Mutations in an antibody Fv modelled against UPF0102 protein B5T_03501

The starting design was an antibody Fv that sat across a helix, a loop and the adjoining strand of the bacterial UPF0102 protein B5T_03501, mainly by way of its heavy chain.

Target sequence: MLGAWRGQRAEWQALRWLREQGLRPVARNYRCRRGEVDLIMTHHDTLVFIEVRWRSRRDYGGALASVTRAKQRRLHVAARHFLAHNARWGSHPCRFDVLGLEPDGDGEVRYQWVQNAFYGDQ

Starting design: VH: QVQLVQSGAEVKKPGASVKVSCKASGYTFTNYVIHWVRQAPGQGLEWVGWINIMFDVAFYAQKFRGRVTMTRDTSISTAYMELSRLRSDDTAVYYCARRLSRSGYRYFAYWGRGTLVTVSS VL: QAVLTQPPSVSGAPGQRVTISCTGSSSNIGGDNSVHWYQQLPGTAPKLLIYGNNKRPSGVPDRFSGSKSGTSASLAITGLQAEDEADYYCQSYDDSQDTYVFGGGTQLTVL

Here is the predicted structure of the unmutated complex.
Amino acid sequence: MLGAWRGQRAEWQALRWLREQGLRPVARNYRCRRGEVDLIMTHHDTLVFIEVRWRSRRDYGGALASVTRAKQRRLHVAARHFLAHNARWGSHPCRFDVLGLEPDGDGEVRYQWVQNAFYGDQ
Amino acid sequence: QVQLVQSGAEVKKPGASVKVSCKASGYTFTNYVIHWVRQAPGQGLEWVGWINIMFDVAFYAQKFRGRVTMTRDTSISTAYMELSRLRSDDTAVYYCARRLSRSGYRYFAYWGRGTLVTVSS
Amino acid sequence: QAVLTQPPSVSGAPGQRVTISCTGSSSNIGGDNSVHWYQQLPGTAPKLLIYGNNKRPSGVPDRFSGSKSGTSASLAITGLQAEDEADYYCQSYDDSQDTYVFGGGTQLTVL
């Protein structure tokens, strides 16, 4: 309950902040039997699958370190399912991003945006 | 330099299958989609389908569904197109192609040299 | 049959201007989909000539230009040269079938 509620709030904040960075929304909270992705957006020509991480404390290694292999697998499953059901998007370049949100004192939120967090080497 | 290097020409009999390869270099293979386009002798270009390399998801033109399979091997940066139950009108040059990144448009900037597949009895 | 309609051939003298038309429907060119053009020399792969209706990739001379209006597009070649003798294809995307679609091709002869 608390984790789901906090995750939903973080996704709304992430969406707003990412729009300010020039990304456009495609879908939110996409789910299938074995997968889930928090946000699907476009950045220029690229379809971006985004994992949003709320960090209640400052963790060493940042937002990327907090995404387990199991979560990465669920992201891949959801992304594959989305593309299989949305042929319009399947021919776009794709990437995975991680967006960390953490408190910065004074009621502010600090954003850590890791582009190409998985398969991100060109 | 982005390069798409295709396998050599093939001669097949009707009813057989053919598998054409497309080896990519000069970019991160998994970040881009590979398209297949064919051209029969003296004819125009015909889109066959695409494979999304990162997710191993393919989509085919209606004409080819049930006979074409697109696959890839990311360990060797190679995409494949297999066409089964070949007919004489499948004789064509088969191209692999890729989009130019960051354009937002659906076009083909990079092309292989093509693989001639001849189907004759 | 090709989804997009092009004239089978056009011709012009060196130095002249020629245009090649490409006609589609509301589900492809008539929608929000751009038109792209390819030049194909004999025995070679197609080469991107124009993308996004009117944009030239690096290395394509400015005597090649494109435009789109309604369900149609046009490729213009000015200052026609012998090496422009080739086949030209238009291409777009069809929203109704989620497919990539080509014109039938136009053979340009330089007289």
């Amino acid at each position: 309950m608390l984790g789901a509620w906090r995750g939903q709030r973080a996704e709304w904040q992430a969406l707003r902040w990412l729009r300010e960075q020039g990304l456009r929304p495609v879908a939110r909270n996409y789910r299938c039997r074995r997968g889930e992705v928090d946000l699907i957006m476009t950045h220029h020509d690229t379809l971006v699958f985004i994992e949003v991480r709320w960090r209640s404390r400052r963790d060493y290694g940042g937002a990327l370190a907090s995404v387990t292999r199991a979560k990465q697998r669920r992201l891949h499953v959801a992304a594959r399912h989305f593309l299989a059901h949305n042929a319009r998007w399947g021919s776009h370049p794709c990437r995975f991003d991680v967006l960390g949100l953490e408190p910065d004192g004074d009621g502010e939120v600090r954003y850590q945006w890791v582009q190409n967090a998985f398969y991100g080497d060109q | 330099q982005v390069q798409l290097v295709q396998s050599g020409a093939e001669v097949k009999k009707p009813g057989a299958s053919v598998k054409v390869s497309c080896k990519a270099s000069g970019y991160t293979f998994t970040n881009y989609v590979i398209h297949w386009v064919r051209q029969a002798p003296g004819q125009g270009l015909e889109w066959v389908g695409w494979i999304n390399i990162m997710f191993d998801v393919a989509f085919y033109a209606q004409k080819f569904r049930g006979r074409v399979t697109m696959t890839r091997d990311t360990s060797i940066s190679t995409a494949y197109m297999e066409l089964s139950r070949l007919r004489s009108d499948d004789t064509a040059v088969y191209y692999c192609a890729r989009r130019l990144s960051r354009s937002g448009y659906r076009y083909f900037a990079y092309w292989g040299r093509g693989t001639l597949v001849t189907v004759s009895s | 049959q090709a989804v997009l309609t092009q004239p089978p051939s056009v011709s012009g003298a060196p130095g002249q201007r020629v245009t090649i038309s490409c006609t589609g429907s509301s589900s492809n060119i008539g929608g929000d989909n751009s038109v792209h053009w390819y030049q194909q020399l004999p025995g070679t792969a197609p080469k991107l000539l124009i993308y996004g209706n009117n944009k030239r990739p690096s290395g394509v001379p400015d005597r090649f230009s494109g435009s789109k209006s309604g369900t149609s597009a046009s490729l213009a070649i000015t200052g026609l040269q012998a090496e422009d003798e080739a086949d030209y294809y238009c291409q777009s995307y069809d929203d109704s079938q989620d497919t990539y679609v080509f014109g039938g091709g136009t053979q340009l002869t330089v007289l």

Numbering ran sequentially along each chain. CDR-H2 covered a largely hydrophobic patch around target L83, C94 and F96, CDR-H3 reached target D45 and H92, and CDR-L3 met target A87, R88 and S91. Nothing was measured in the laboratory; all structures and effects were computational predictions.

Design 1. The light-chain mutation Y100S replaced a CDR-L3 tyrosine that lay against target S91 and hydrogen-bonded to it. Modeling suggested that the binder lost much of its affinity, and the starting design remained the working design. The variant could not be placed reliably on the target. Serine kept a hydroxyl group but probably lacked the reach and packing surface of the ring.

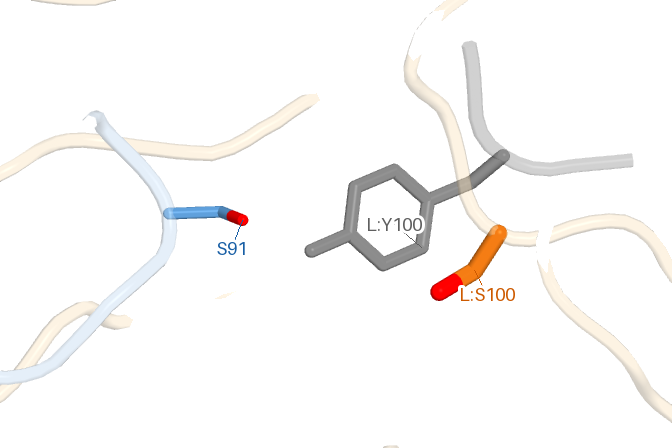
Light-chain Y100S beside target S91, with the old side chain in gray, the new one in orange and the target in blue. Here and below, any dashes link polar atoms that lie close in one sampled model; the text follows the consensus of the predictions, so the two can differ.

Design 2. Heavy-chain R99Q and R106T removed two positive charges from CDR-H3. R99 had formed a salt bridge with target D45 and a hydrogen bond to the target S91 backbone, while R106 had bonded to target H92 and the backbone of target R88. This form was predicted to perform worse than the working design and was dropped. No dependable pose emerged. Loss of the salt bridge was a plausible cause, although the mutations were not separated.

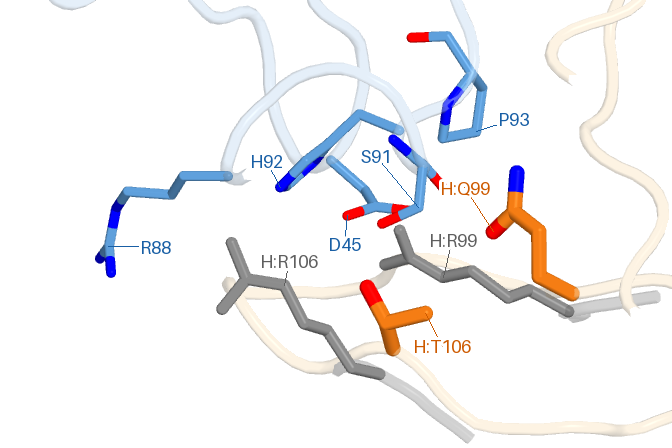
Heavy-chain R99Q and R106T laid onto the earlier pose, with target D45, R88, S91 and H92.

Design 3. Heavy-chain T28E changed a CDR-H1 residue touching target D121, and heavy-chain F55L changed a CDR-H2 ring nestled among target F49, A79, R80, L83, C94 and F96. The predicted outcome was a far looser binder, which was set aside. Its position on the target was uncertain. Glutamate may have repelled target D121, and leucine may have fitted less well in this background, but neither could be blamed alone.

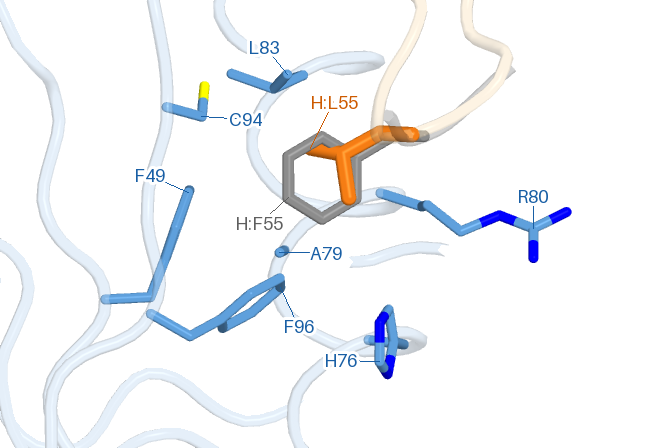
Heavy-chain F55L among target F49, A79, R80, L83, C94 and F96.

Design 4. Heavy-chain S103N and G104E altered two CDR-H3 residues that only grazed target D45. Upon these mutations, modeling suggested, the binder lost affinity, so neither was kept. Both new residues remained at the fringe of the interface, with the glutamate also brushing target H44. An acid near target D45, or the loss of glycine's flexibility, may have been unfavorable.

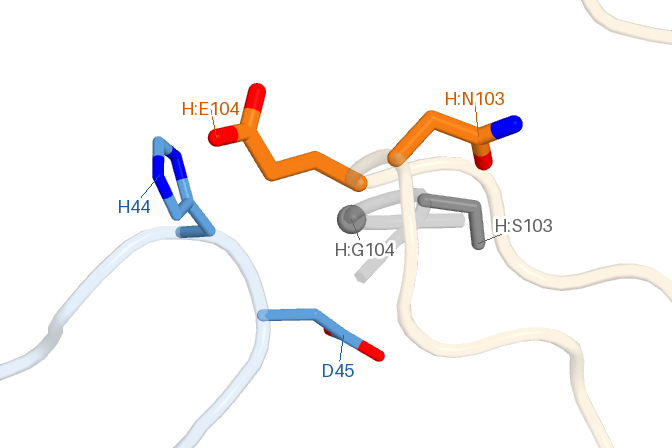
Heavy-chain S103N and G104E near target H44 and D45.

Design 5. Heavy-chain N31F and V33A were made together in CDR-H1, where N31 had skimmed target P93, C94 and Y119, and V33 had rested on target S91. This form was predicted to perform better and became the working design. F31 packed against target N116 and Y119 and made a backbone-to-backbone hydrogen bond with target C94. A33 still touched target S91, although heavy-chain R99 lost its bond to that residue's backbone. The added aromatic surface probably helped, but a contribution from alanine could not be excluded.

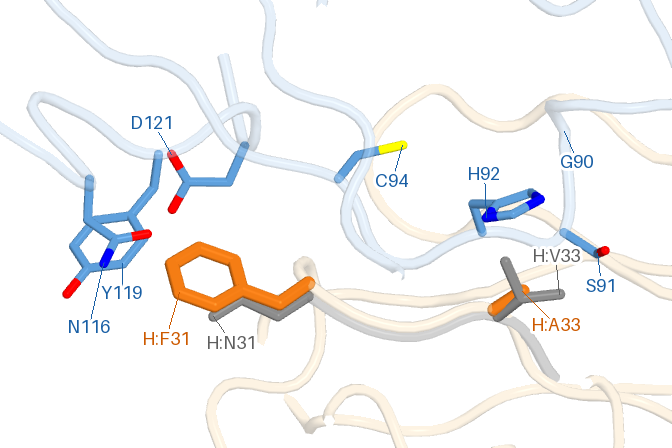
Heavy-chain N31F and V33A with target S91, C94, N116 and Y119.

Design 6. Heavy-chain N52S shortened a CDR-H2 side chain that bonded to the target G90 backbone, and heavy-chain R99L replaced the arginine that engaged target D45 and S91. The computed result was a binder likely far looser than the working design, and it was discarded. No trustworthy pose was obtained. Leucine could not form the salt bridge and serine may have fallen short of the backbone, so either loss might have been responsible.

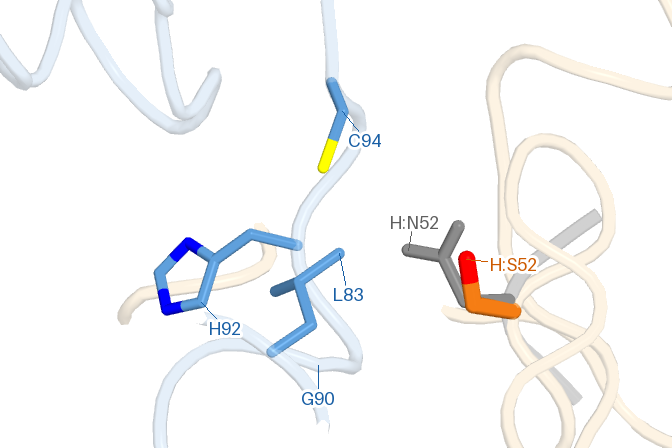
Heavy-chain N52S with target L83, G90, H92 and C94.

Design 7. Heavy-chain R102V in CDR-H3 and light-chain Q97T in CDR-L3 changed residues that had no consistent target contact in the working design. Modeling suggested that the binder gained affinity, and both were carried forward. V102 only brushed target D45, T97 made no lasting contact, and a backbone hydrogen bond from heavy-chain D56 to target R80 disappeared. These contacts did not explain the gain.

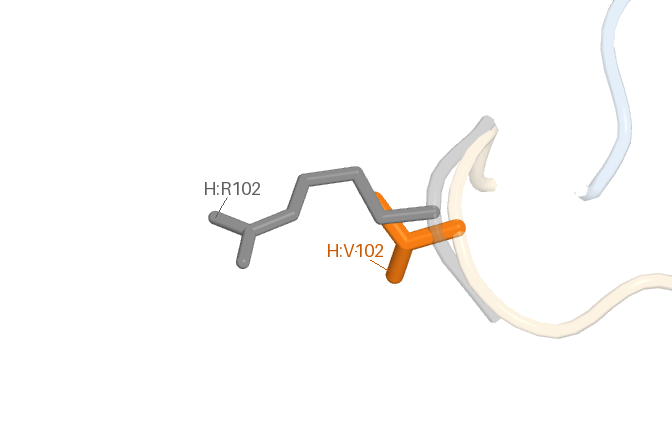
Heavy-chain R102V, with no target residue near enough to be drawn.

Design 8. Heavy-chain F31N reverted the residue that lay against target Y119 and shared a backbone hydrogen bond with target C94. Against the target, this form was predicted to perform worse, so phenylalanine stayed. N31 preserved the hydrogen bond but not the packing. The larger side chain thus appeared useful in this background, perhaps partly through that contact.

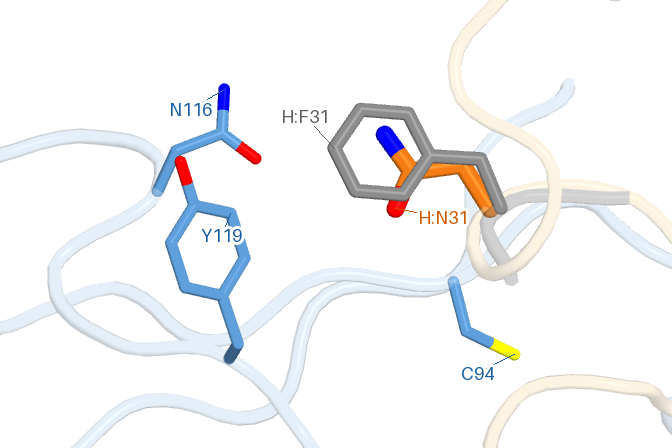
Heavy-chain F31N with target C94, N116 and Y119.

Design 9. Heavy-chain F59W enlarged a CDR-H2 ring resting on target A87, and heavy-chain S101K lengthened a CDR-H3 residue in marginal contact with target D45 and P93. The expected outcome was a far looser binder, and the pair was rejected. The complex could not be modelled with confidence. Either bulkier side chain may have crowded the interface, even though lysine offered a charge complementary to target D45.

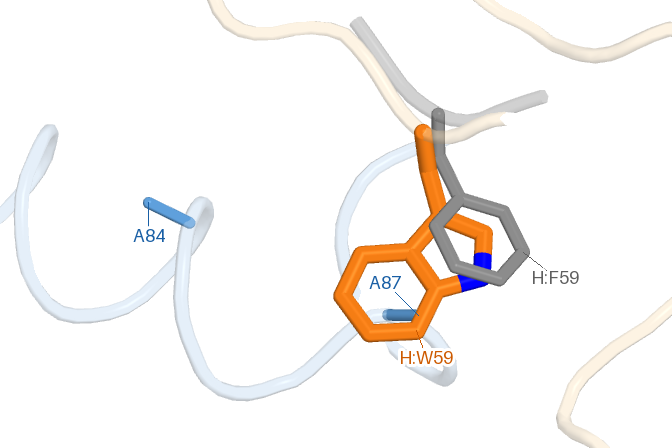
Heavy-chain F59W beside target A84 and A87.

Design 10. Heavy-chain F31N was combined with heavy-chain M54L in CDR-H2. F31 had engaged target C94 and Y119, and M54 had touched target C94 and G120. Modeling suggested a large loss of affinity, and the working design was unchanged. N31 merely grazed target P93 and C94, while L54 kept only the contact with target C94. Because the loss exceeded that of F31N alone, branched leucine probably suited this site less well than the longer, flexible methionine.

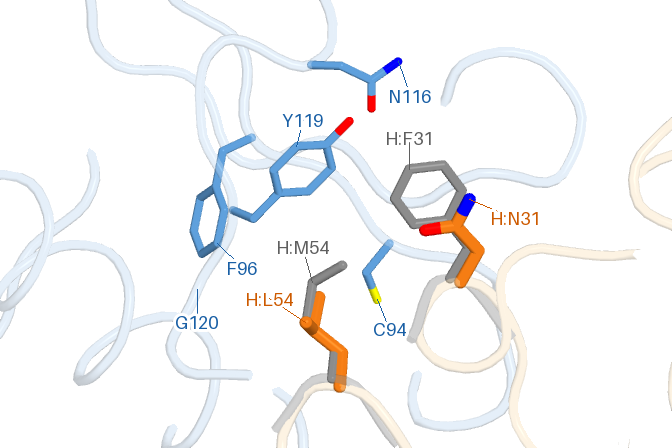
Heavy-chain M54L and F31N with target C94, F96, Y119 and G120.

Design 11. Heavy-chain R106Y replaced a CDR-H3 arginine that bonded to target H92 and the target R88 backbone, with its charge close to that of R88. This form was predicted to outperform the working design and took its place. Y106 both hydrogen-bonded to and packed against target H92. Heavy-chain S101 gained packing and a hydrogen bond with target D45, and heavy-chain R99 shifted its bond from the side chain of target S91 to the backbone. Relief of charge repulsion, together with ring packing, was the likely reason.

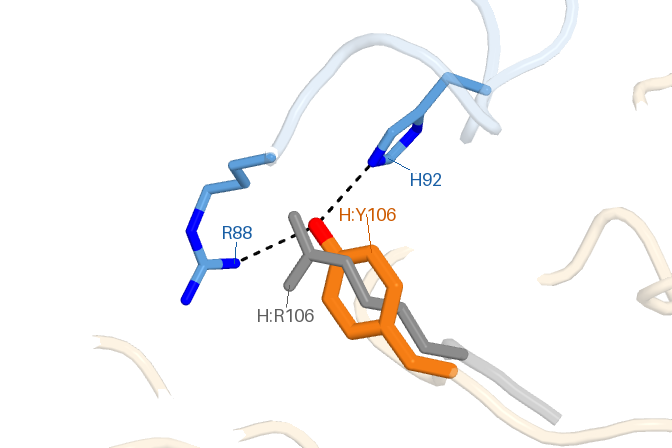
Heavy-chain R106Y with target R88 and H92.

Design 12. Heavy-chain F31N was made in the new working design, where the ring only skimmed target H92, P93 and C94. The predicted outcome was a far looser binder, which was not retained. N31 stayed in faint contact with target P93 and C94, but heavy-chain S101 lost its hold on target D45, and heavy-chain R99 lost its bond to the target S91 backbone. The ring may therefore have acted indirectly here, by supporting CDR-H3.

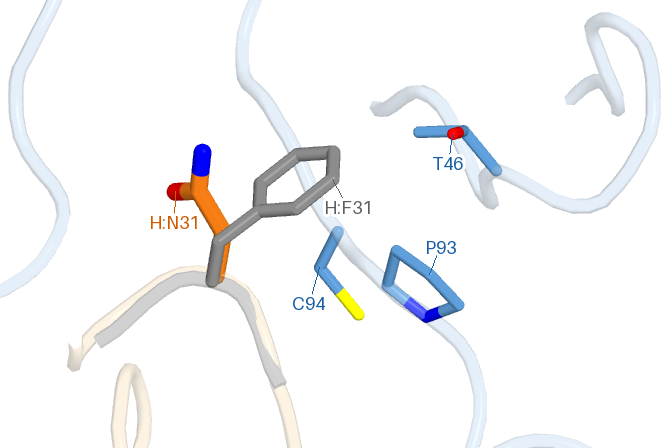
Heavy-chain F31N with target T46, P93 and C94.

Design 13. Four heavy-chain mutations were combined: F31N, I34M, F55L and S103P. F31 had lightly touched target H92, P93 and C94, I34 had no regular target contact, F55 had filled the patch around target A79, L83 and F96, and S103 had rested on target H44. Modeling suggested that the binder gained affinity, and all four were adopted. N31 stayed peripheral, M34 made no lasting contact, L55 kept only target A79, L83 and F96, and P103 met target H44 and D45. Heavy-chain H35 gained a hydrogen bond to target S91, while heavy-chain W50 lost its packing there and light-chain Y100 its hydrogen bond. Heavy-chain N52 and M54 gained packing on target L83 and F96, respectively. Proline may have stiffened CDR-H3 and methionine may have reseated CDR-H1, making the two rings dispensable, but no single mutation could be credited.

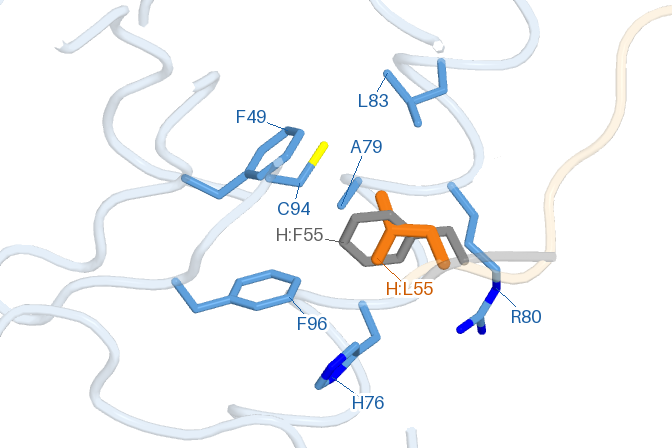
Heavy-chain F55L with target F49, H76, A79, R80, L83, C94 and F96.

Design 14. Heavy-chain T30E changed a CDR-H1 residue without persistent target contact, and heavy-chain F59Y added a hydroxyl to the ring on target A87. This form was predicted to perform on a par with the working design and was not carried forward. E30 did not engage the target, Y59 still lay on target A87, and heavy-chain M54 lost its packing on target F96. The similarly sized ring apparently served much as before.

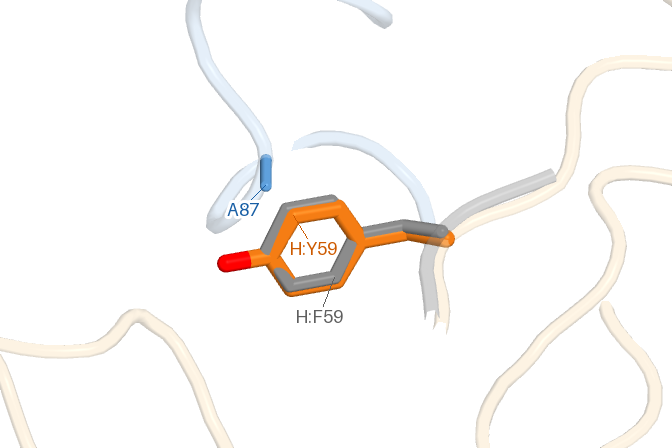
Heavy-chain F59Y beside target A87.

Design 13 was the best overall, with a confidently modelled interface and far better predicted binding than the starting design. It carried heavy-chain V33A, I34M, F55L, R102V, S103P and R106Y, and light-chain Q97T.

Final design: VH: QVQLVQSGAEVKKPGASVKVSCKASGYTFTNYAMHWVRQAPGQGLEWVGWINIMLDVAFYAQKFRGRVTMTRDTSISTAYMELSRLRSDDTAVYYCARRLSVPGYYYFAYWGRGTLVTVSS VL: QAVLTQPPSVSGAPGQRVTISCTGSSSNIGGDNSVHWYQQLPGTAPKLLIYGNNKRPSGVPDRFSGSKSGTSASLAITGLQAEDEADYYCQSYDDSTDTYVFGGGTQLTVL

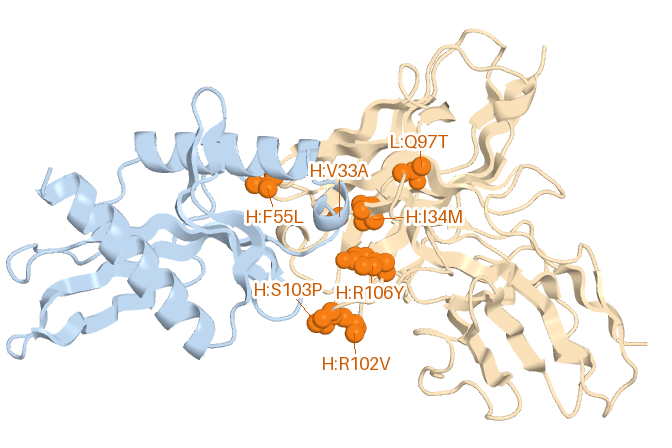
The final complex, with the target in pale blue, the binder in pale orange and side chains that differ from the start as orange spheres.

Taken together, the predictions favored hydrophobic cover of target A79, L83, C94 and F96, supplied by methionine at heavy-chain 54 and phenylalanine or, in a suitable background, leucine at heavy-chain 55. On target A87 they accepted phenylalanine or tyrosine at heavy-chain 59. Around this patch they favored polar partners: heavy-chain R99 and S101 for target D45, heavy-chain N52 for the target G90 backbone, and a neutral tyrosine at heavy-chain 106 for target R88 and H92. Light-chain D95, never varied, paired with target R88, and light-chain 100 did far better as tyrosine than as serine.

The predictions disfavored combinations that removed heavy-chain R99, placed acids near target D45 or D121, or added bulk at heavy-chain 59 and 101, although those changes were never isolated. They also disfavored losing an aromatic ring at heavy-chain 31 unless heavy-chain I34M, F55L and S103P came with the change, so the value of a side chain depended on the loops around it.